# Designing a minibinder against a bacterial DUF3168 domain-containing protein

How can a helical binder cover exposed aromatic rings on a β-sheet while accommodating the charges and backbone groups around them? That is the problem posed by this site on a bacterial DUF3168 domain-containing protein. All structures and binding outcomes here are computer predictions, not measurements.

Target sequence: MSIADIRPALRTFLLADSAVAAAVGGTRIYPVVLPQGQVLPSVVFARISGLGDHHMQGASGLTRPRMQIDAWARTADEASTLADLVKFRLDGDRSPMGAGAAQVQVQGVFFDSERDDYDSESKLFRVSRDYFIWWEER

Starting binder: PPYRVEDLVEAYERGDYRRVYRLLHRYLELAFDALREDPDDPEARAVMRFLNRHADEVEARAARQ

Predicted complex (target, then binder):
């Protein structure tokens, strides 16, 4: 584990909000993929990777990873509701994320874009939203 | 207004990347302050879309000027 890692800090930050935590049963926020046999609704988050890293070089140490955060549910309305709870928790946020030695200082969270989707094989709805998280590494 | 996205765009289009870089931290702070008051603030959103898109390029090019 590095001195700071935004990904576990993000999960902790989302679960610290009582509305988000209640919606996902206190635990159902997963990295990368939705687990098999999933209880719903659930959140999945992943860093969106391109060929290059998106971070500032030089003295600032400032970086801005782009995170895709998916709200999965059995109905479109449930997925949209969970996505809105997550957005409300994150929008414009400047609070530290994480706890103790894993805590990171966040300059802000910017909501970039969204799309709705329906996976016909699983019969699940997904609202996907992309966020830039500006934070200072170190 | 104390900041406008055009300040960044005009400097960027004329190749003045050191100016864009010098403004970056102040404009980031001002834009996020505005978004905490109004998440839909159009000037703050325009500034953040510019910074999200161009910050790495600007930093790299500014270092070479």

The target's strands present F110, F132 and W134, along with Q107 and the acidic D112, while its loops supply L62, G92, R64 and R94. The binder meets them with helices 2 and 3. Each candidate is made from, and compared with, the best design so far, called the parent. Mutations always refer to the binder.

## M48L

With M48L in helix 3, the binder is far less likely to bind, by the model. The parent's methionine rests against target F110 and W134, but the candidate has no reliable pose. Leucine is just as hydrophobic, so its shorter, branched shape may be the difficulty.

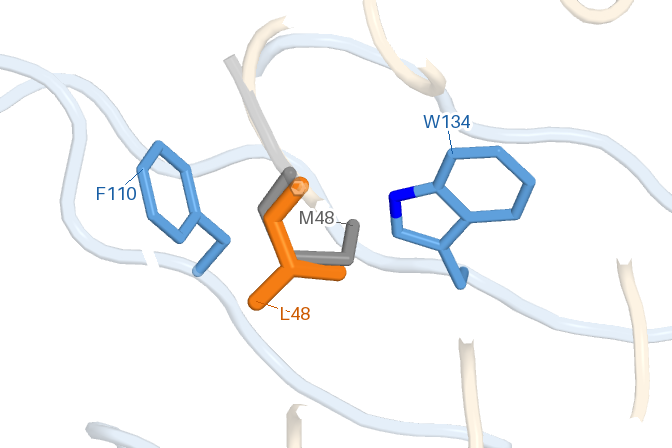
M48L beside target F110 and W134, with the old side chain gray, the new one orange and target residues blue. In every panel, a dashed line is a polar contact in that particular model; the text follows the consensus of the predictions, so the two can differ.

## F32P

The predicted effect of F32P in helix 2 is strongly negative. Phenylalanine covers the target's strand from Q107 through F110 and reaches W134. Proline keeps only G108 of these and touches G92 and R94, while binder R36 finds new backbone hydrogen bonds. These apparently cannot replace the ring, and proline may also distort the helix.

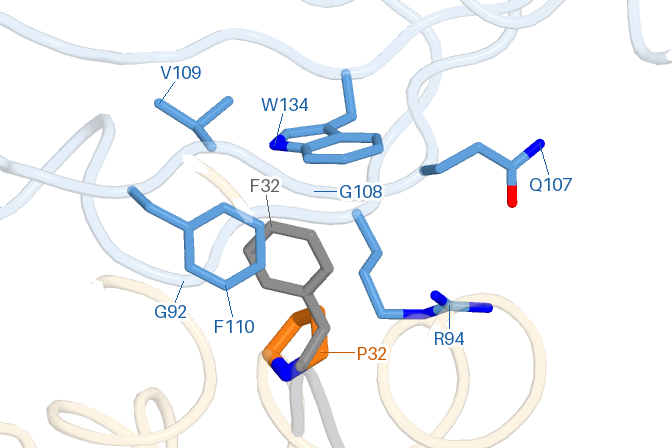
F32P with target G92, R94, Q107 to F110 and W134.

## L51Y

L51Y, in helix 3, makes a much poorer predicted binder. The leucine lies against target W134, whereas the tyrosine candidate cannot be placed with confidence. A larger, rigid ring may not fit beside the tryptophan.

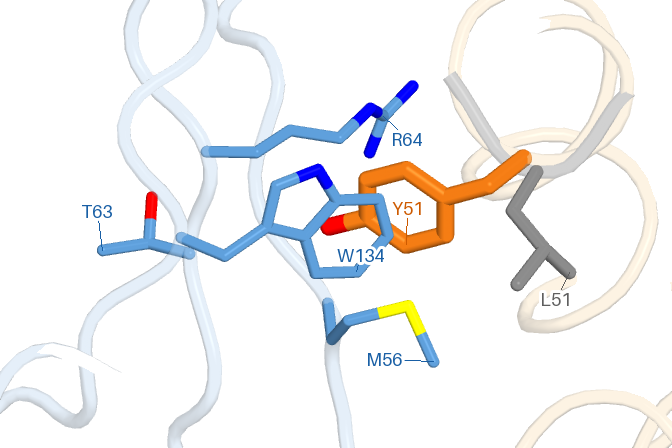
L51Y laid onto the parent's pose, with target M56, T63, R64 and W134.

## E29R

E29R in helix 2 is predicted to be harmless, with no real gain. Glutamate only grazes target R94, and arginine makes no lasting contact, which suggests that this charge matters little. Binder D56 also loses touch with target H54. The starting design remains the parent.

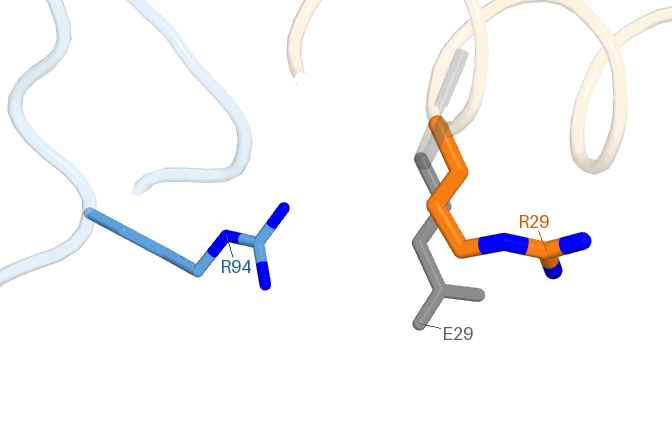
E29R near target R94.

## L28M

The model finds L28M, in helix 2, more likely to bind. Leucine touches only target W134, while methionine keeps that contact and extends to L62 and Q107. Its longer, flexible chain probably fills this space more fully without burying a charge. This candidate becomes the parent.

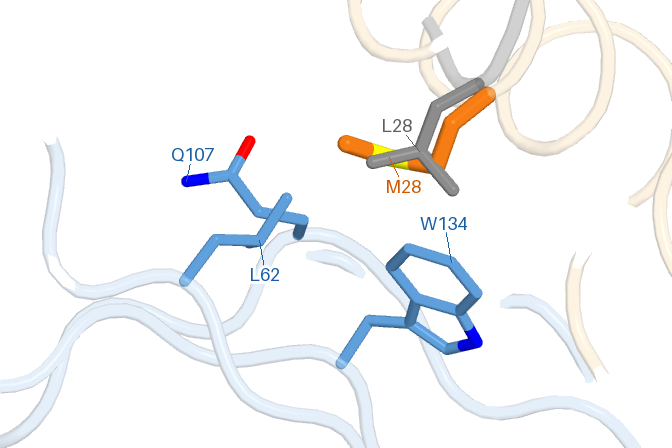
L28M with target L62, Q107 and W134.

## N52F

N52F in helix 3 is predicted to be very harmful. Asparagine sits against target F132 and hydrogen-bonds to W134, but with phenylalanine no dependable pose emerges. The ring cannot make that hydrogen bond and probably crowds the target's own aromatics.

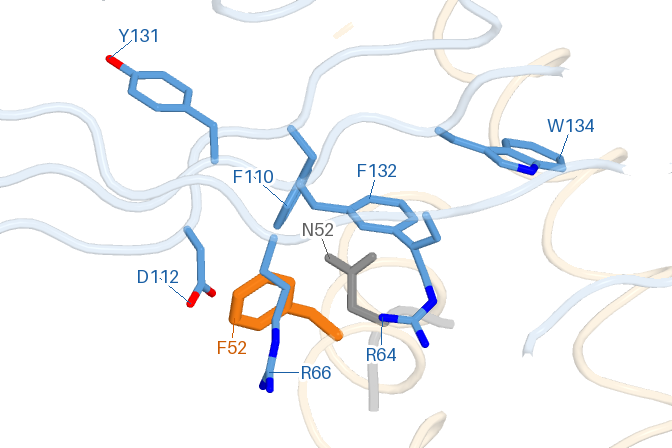
N52F among target residues including R64, F110, F132 and W134.

## L51Y with M28 present

On the current parent, L51Y again has a strongly negative predicted effect. A leucine that contacts target W134 once more gives way to an uncertain pose, so the methionine at binder position 28 does not seem to make tyrosine any easier to accommodate.

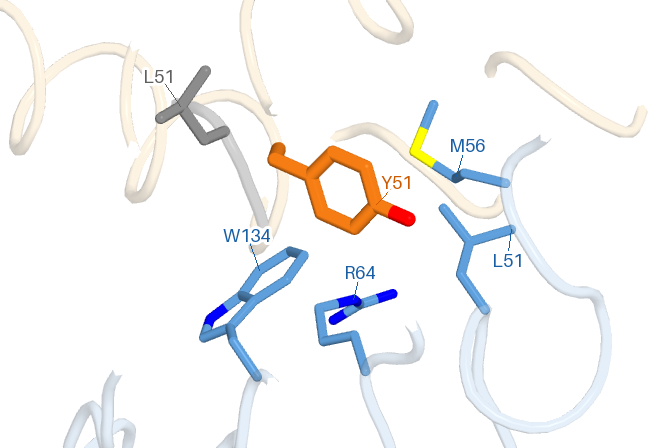
L51Y with the target's own L51, M56, R64 and W134.

## M28R

M28R leaves the candidate much less likely to bind, by the model. Methionine nestles among target L62, Q107 and W134, while arginine yields no trustworthy placement. Since leucine and methionine are both accepted here, the likely cost is putting a charge into a largely nonpolar spot.

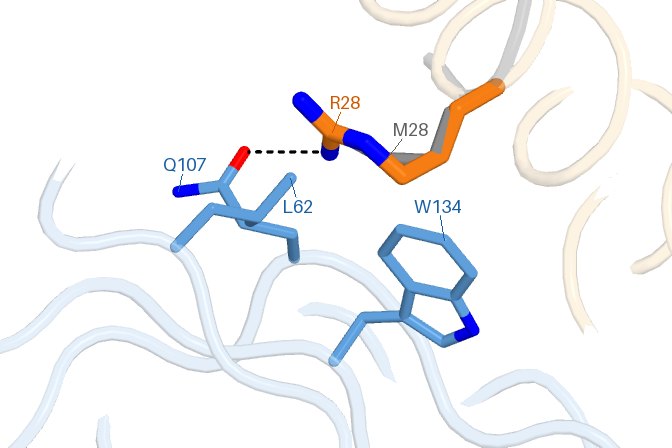
M28R with target L62, Q107 and W134.

## D33R

Predicted binding is essentially unchanged by D33R in helix 2. The aspartate's salt bridge to target R94 disappears, and arginine finds no stable partner. Binder R36 and E59 lose backbone hydrogen bonds, while binder A55 gains contact with target R64. The salt bridge appears dispensable, perhaps because water competes for it. The parent keeps D33.

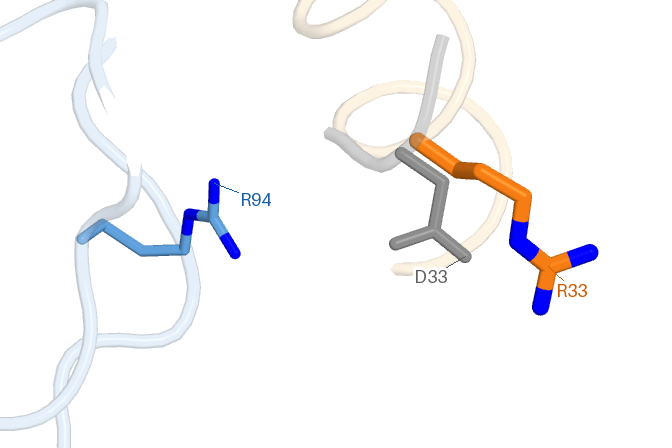
D33R near target R94.

## R36I

R36I, in helix 2, gives a far poorer predicted binder. Despite the nearby like charge, arginine lies against target G92 and R94 and hydrogen-bonds to the G92 backbone. Isoleucine has neither that reach nor a side-chain donor, which may be why the candidate has no convincing pose.

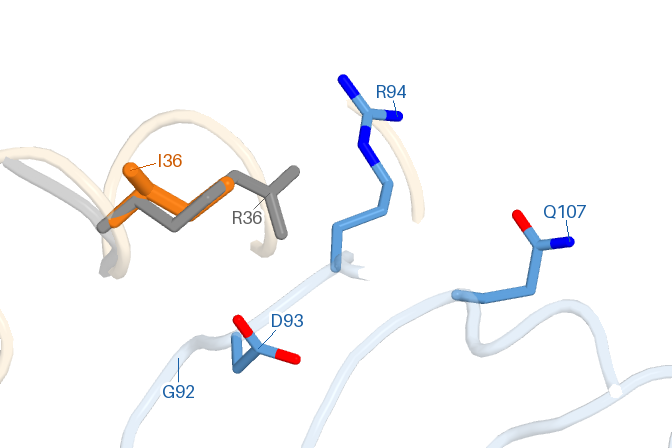
R36I laid onto the parent's pose, with target G92, D93, R94 and Q107.

## E59W

The model predicts E59W in helix 3 to be highly harmful. Glutamate touches target M56 and accepts hydrogen bonds from the backbone of Q57 and G58. With tryptophan, the complex is uncertain. A bulky ring unable to accept those bonds plausibly suits this polar edge badly.

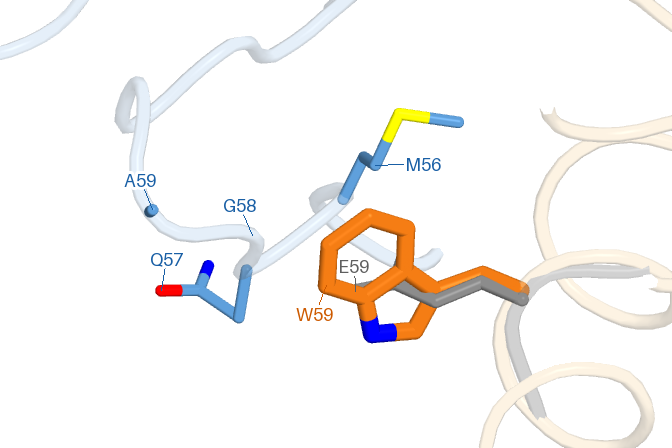
E59W laid onto the parent's pose, with target M56, Q57, G58 and A59.

## R36T

With R36T, the predicted effect is sharply negative. Arginine's contacts with target G92 and R94 give way to an unresolved pose. Threonine can donate a hydrogen bond but, like isoleucine, is short and β-branched. Both results point to a need for reach, or for a residue that better supports a helix.

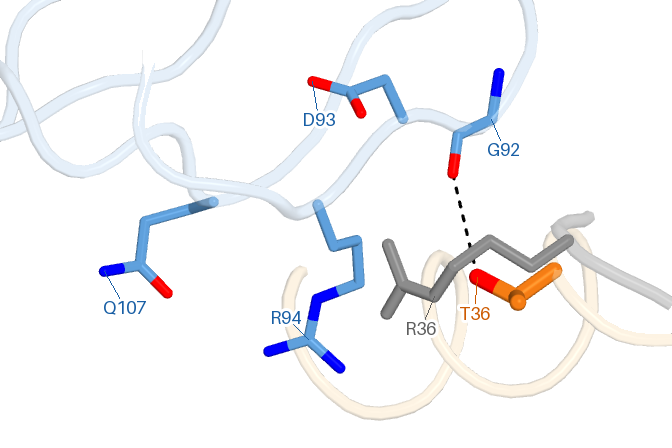
R36T with target G92, D93, R94 and Q107.

## Y21F

Y21F in helix 2 is about as likely to bind as its parent, by the model. Tyrosine just brushes target G58, and phenylalanine holds no steady contact, so the hydroxyl seems unimportant. Binder D56 and E59 also lose contacts with target H54 and Q57, respectively. The mutation is not kept.

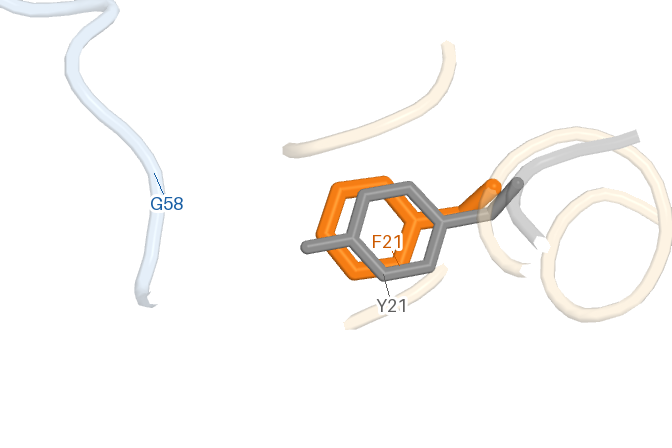
Y21F near target G58.

## M48L with M28 present

On this parent, M48L is a poorer predicted binder, though the drop is milder than before. Leucine keeps methionine's contact with target F110 but misses W134, and binder R36 and E59 lose backbone hydrogen bonds. This supports the idea that methionine's length lets it span both rings.

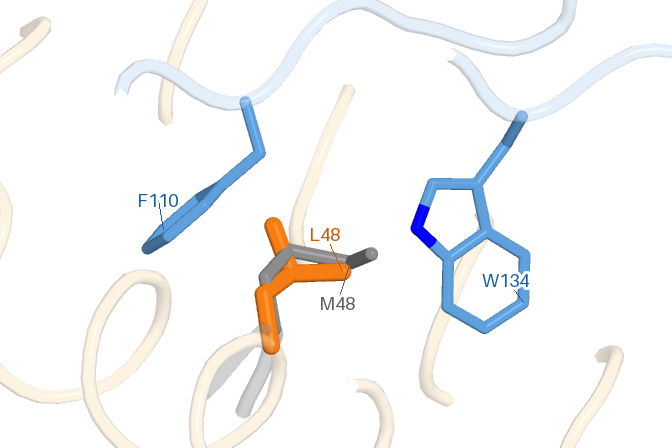
M48L with target F110 and W134.

## N52S

N52S is predicted to be helpful. Like asparagine, serine touches target F132 and hydrogen-bonds to W134, so the clearer differences lie nearby. Binder R53 now forms a salt bridge with target D112 and rests on F132, and binder A55 meets target R64. Binder D56 and E59 give up contacts with target H54, M56 and Q57.

A smaller polar residue may let helix 3 settle closer to the sheet, which also fits the result with bulky phenylalanine. This candidate becomes the parent.

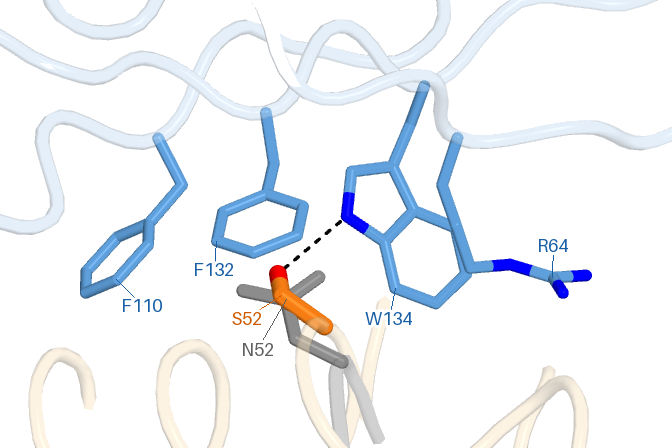
N52S with target R64, F110, F132 and W134.

## E59M

By the model, E59M is less likely to bind. In this parent, the glutamate forms a salt bridge with target R64, whereas methionine only skims M56. Binder S52 gains a backbone hydrogen bond to target R64, but binder A55 and R36 lose packing against R64 and G92, respectively. Taken with the tryptophan result, this suggests that the position needs a polar partner for the target.

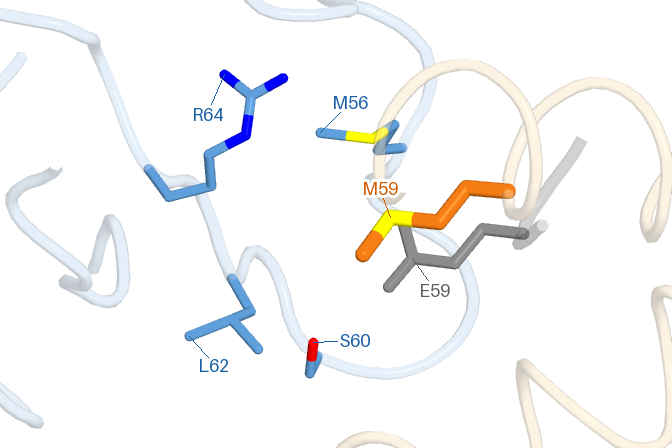
E59M with target M56, S60, L62 and R64.

## The resulting design

The best design is L28M/N52S, a far better predicted binder than the start, with a confidently modelled interface.

Final sequence: PPYRVEDLVEAYERGDYRRVYRLLHRYMELAFDALREDPDDPEARAVMRFLSRHADEVEARAARQ

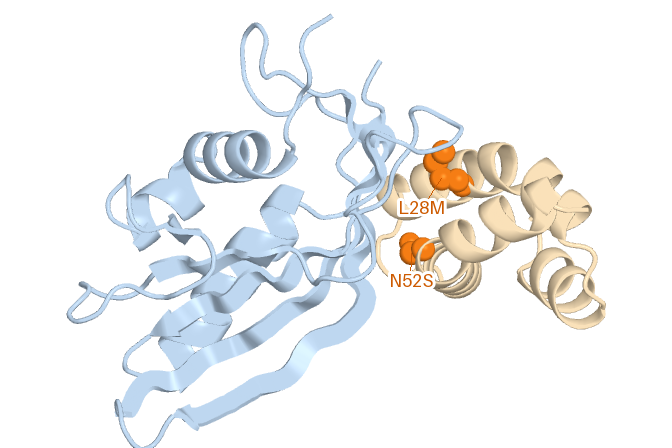
The final complex, with the target pale blue, the binder pale orange and the L28M/N52S side chains as orange spheres.

## What this target wants from a binder

The predictions favor a well-fitted hydrophobic cover for target F110 and W134. On the binder, that means a broad ring at position 32, flexible methionines at 28 and 48, and leucine at 51. Position 52 does best with a small polar side chain that can hydrogen-bond to target W134.

Around this core, they favor a long arginine at binder position 36, reaching the target's G92 loop, and glutamate at 59, facing target R64. Binder R49 and R53 pair with target D112, and binder D56 with target R64, although no candidate tests these positions. Binder positions 21, 29 and 33 tolerate the substitutions tried.

The predictions argue against proline at binder position 32, a positive charge at 28, leucine at 48, aromatic bulk at 51 or 52, short β-branched residues at 36, and hydrophobic replacements at 59.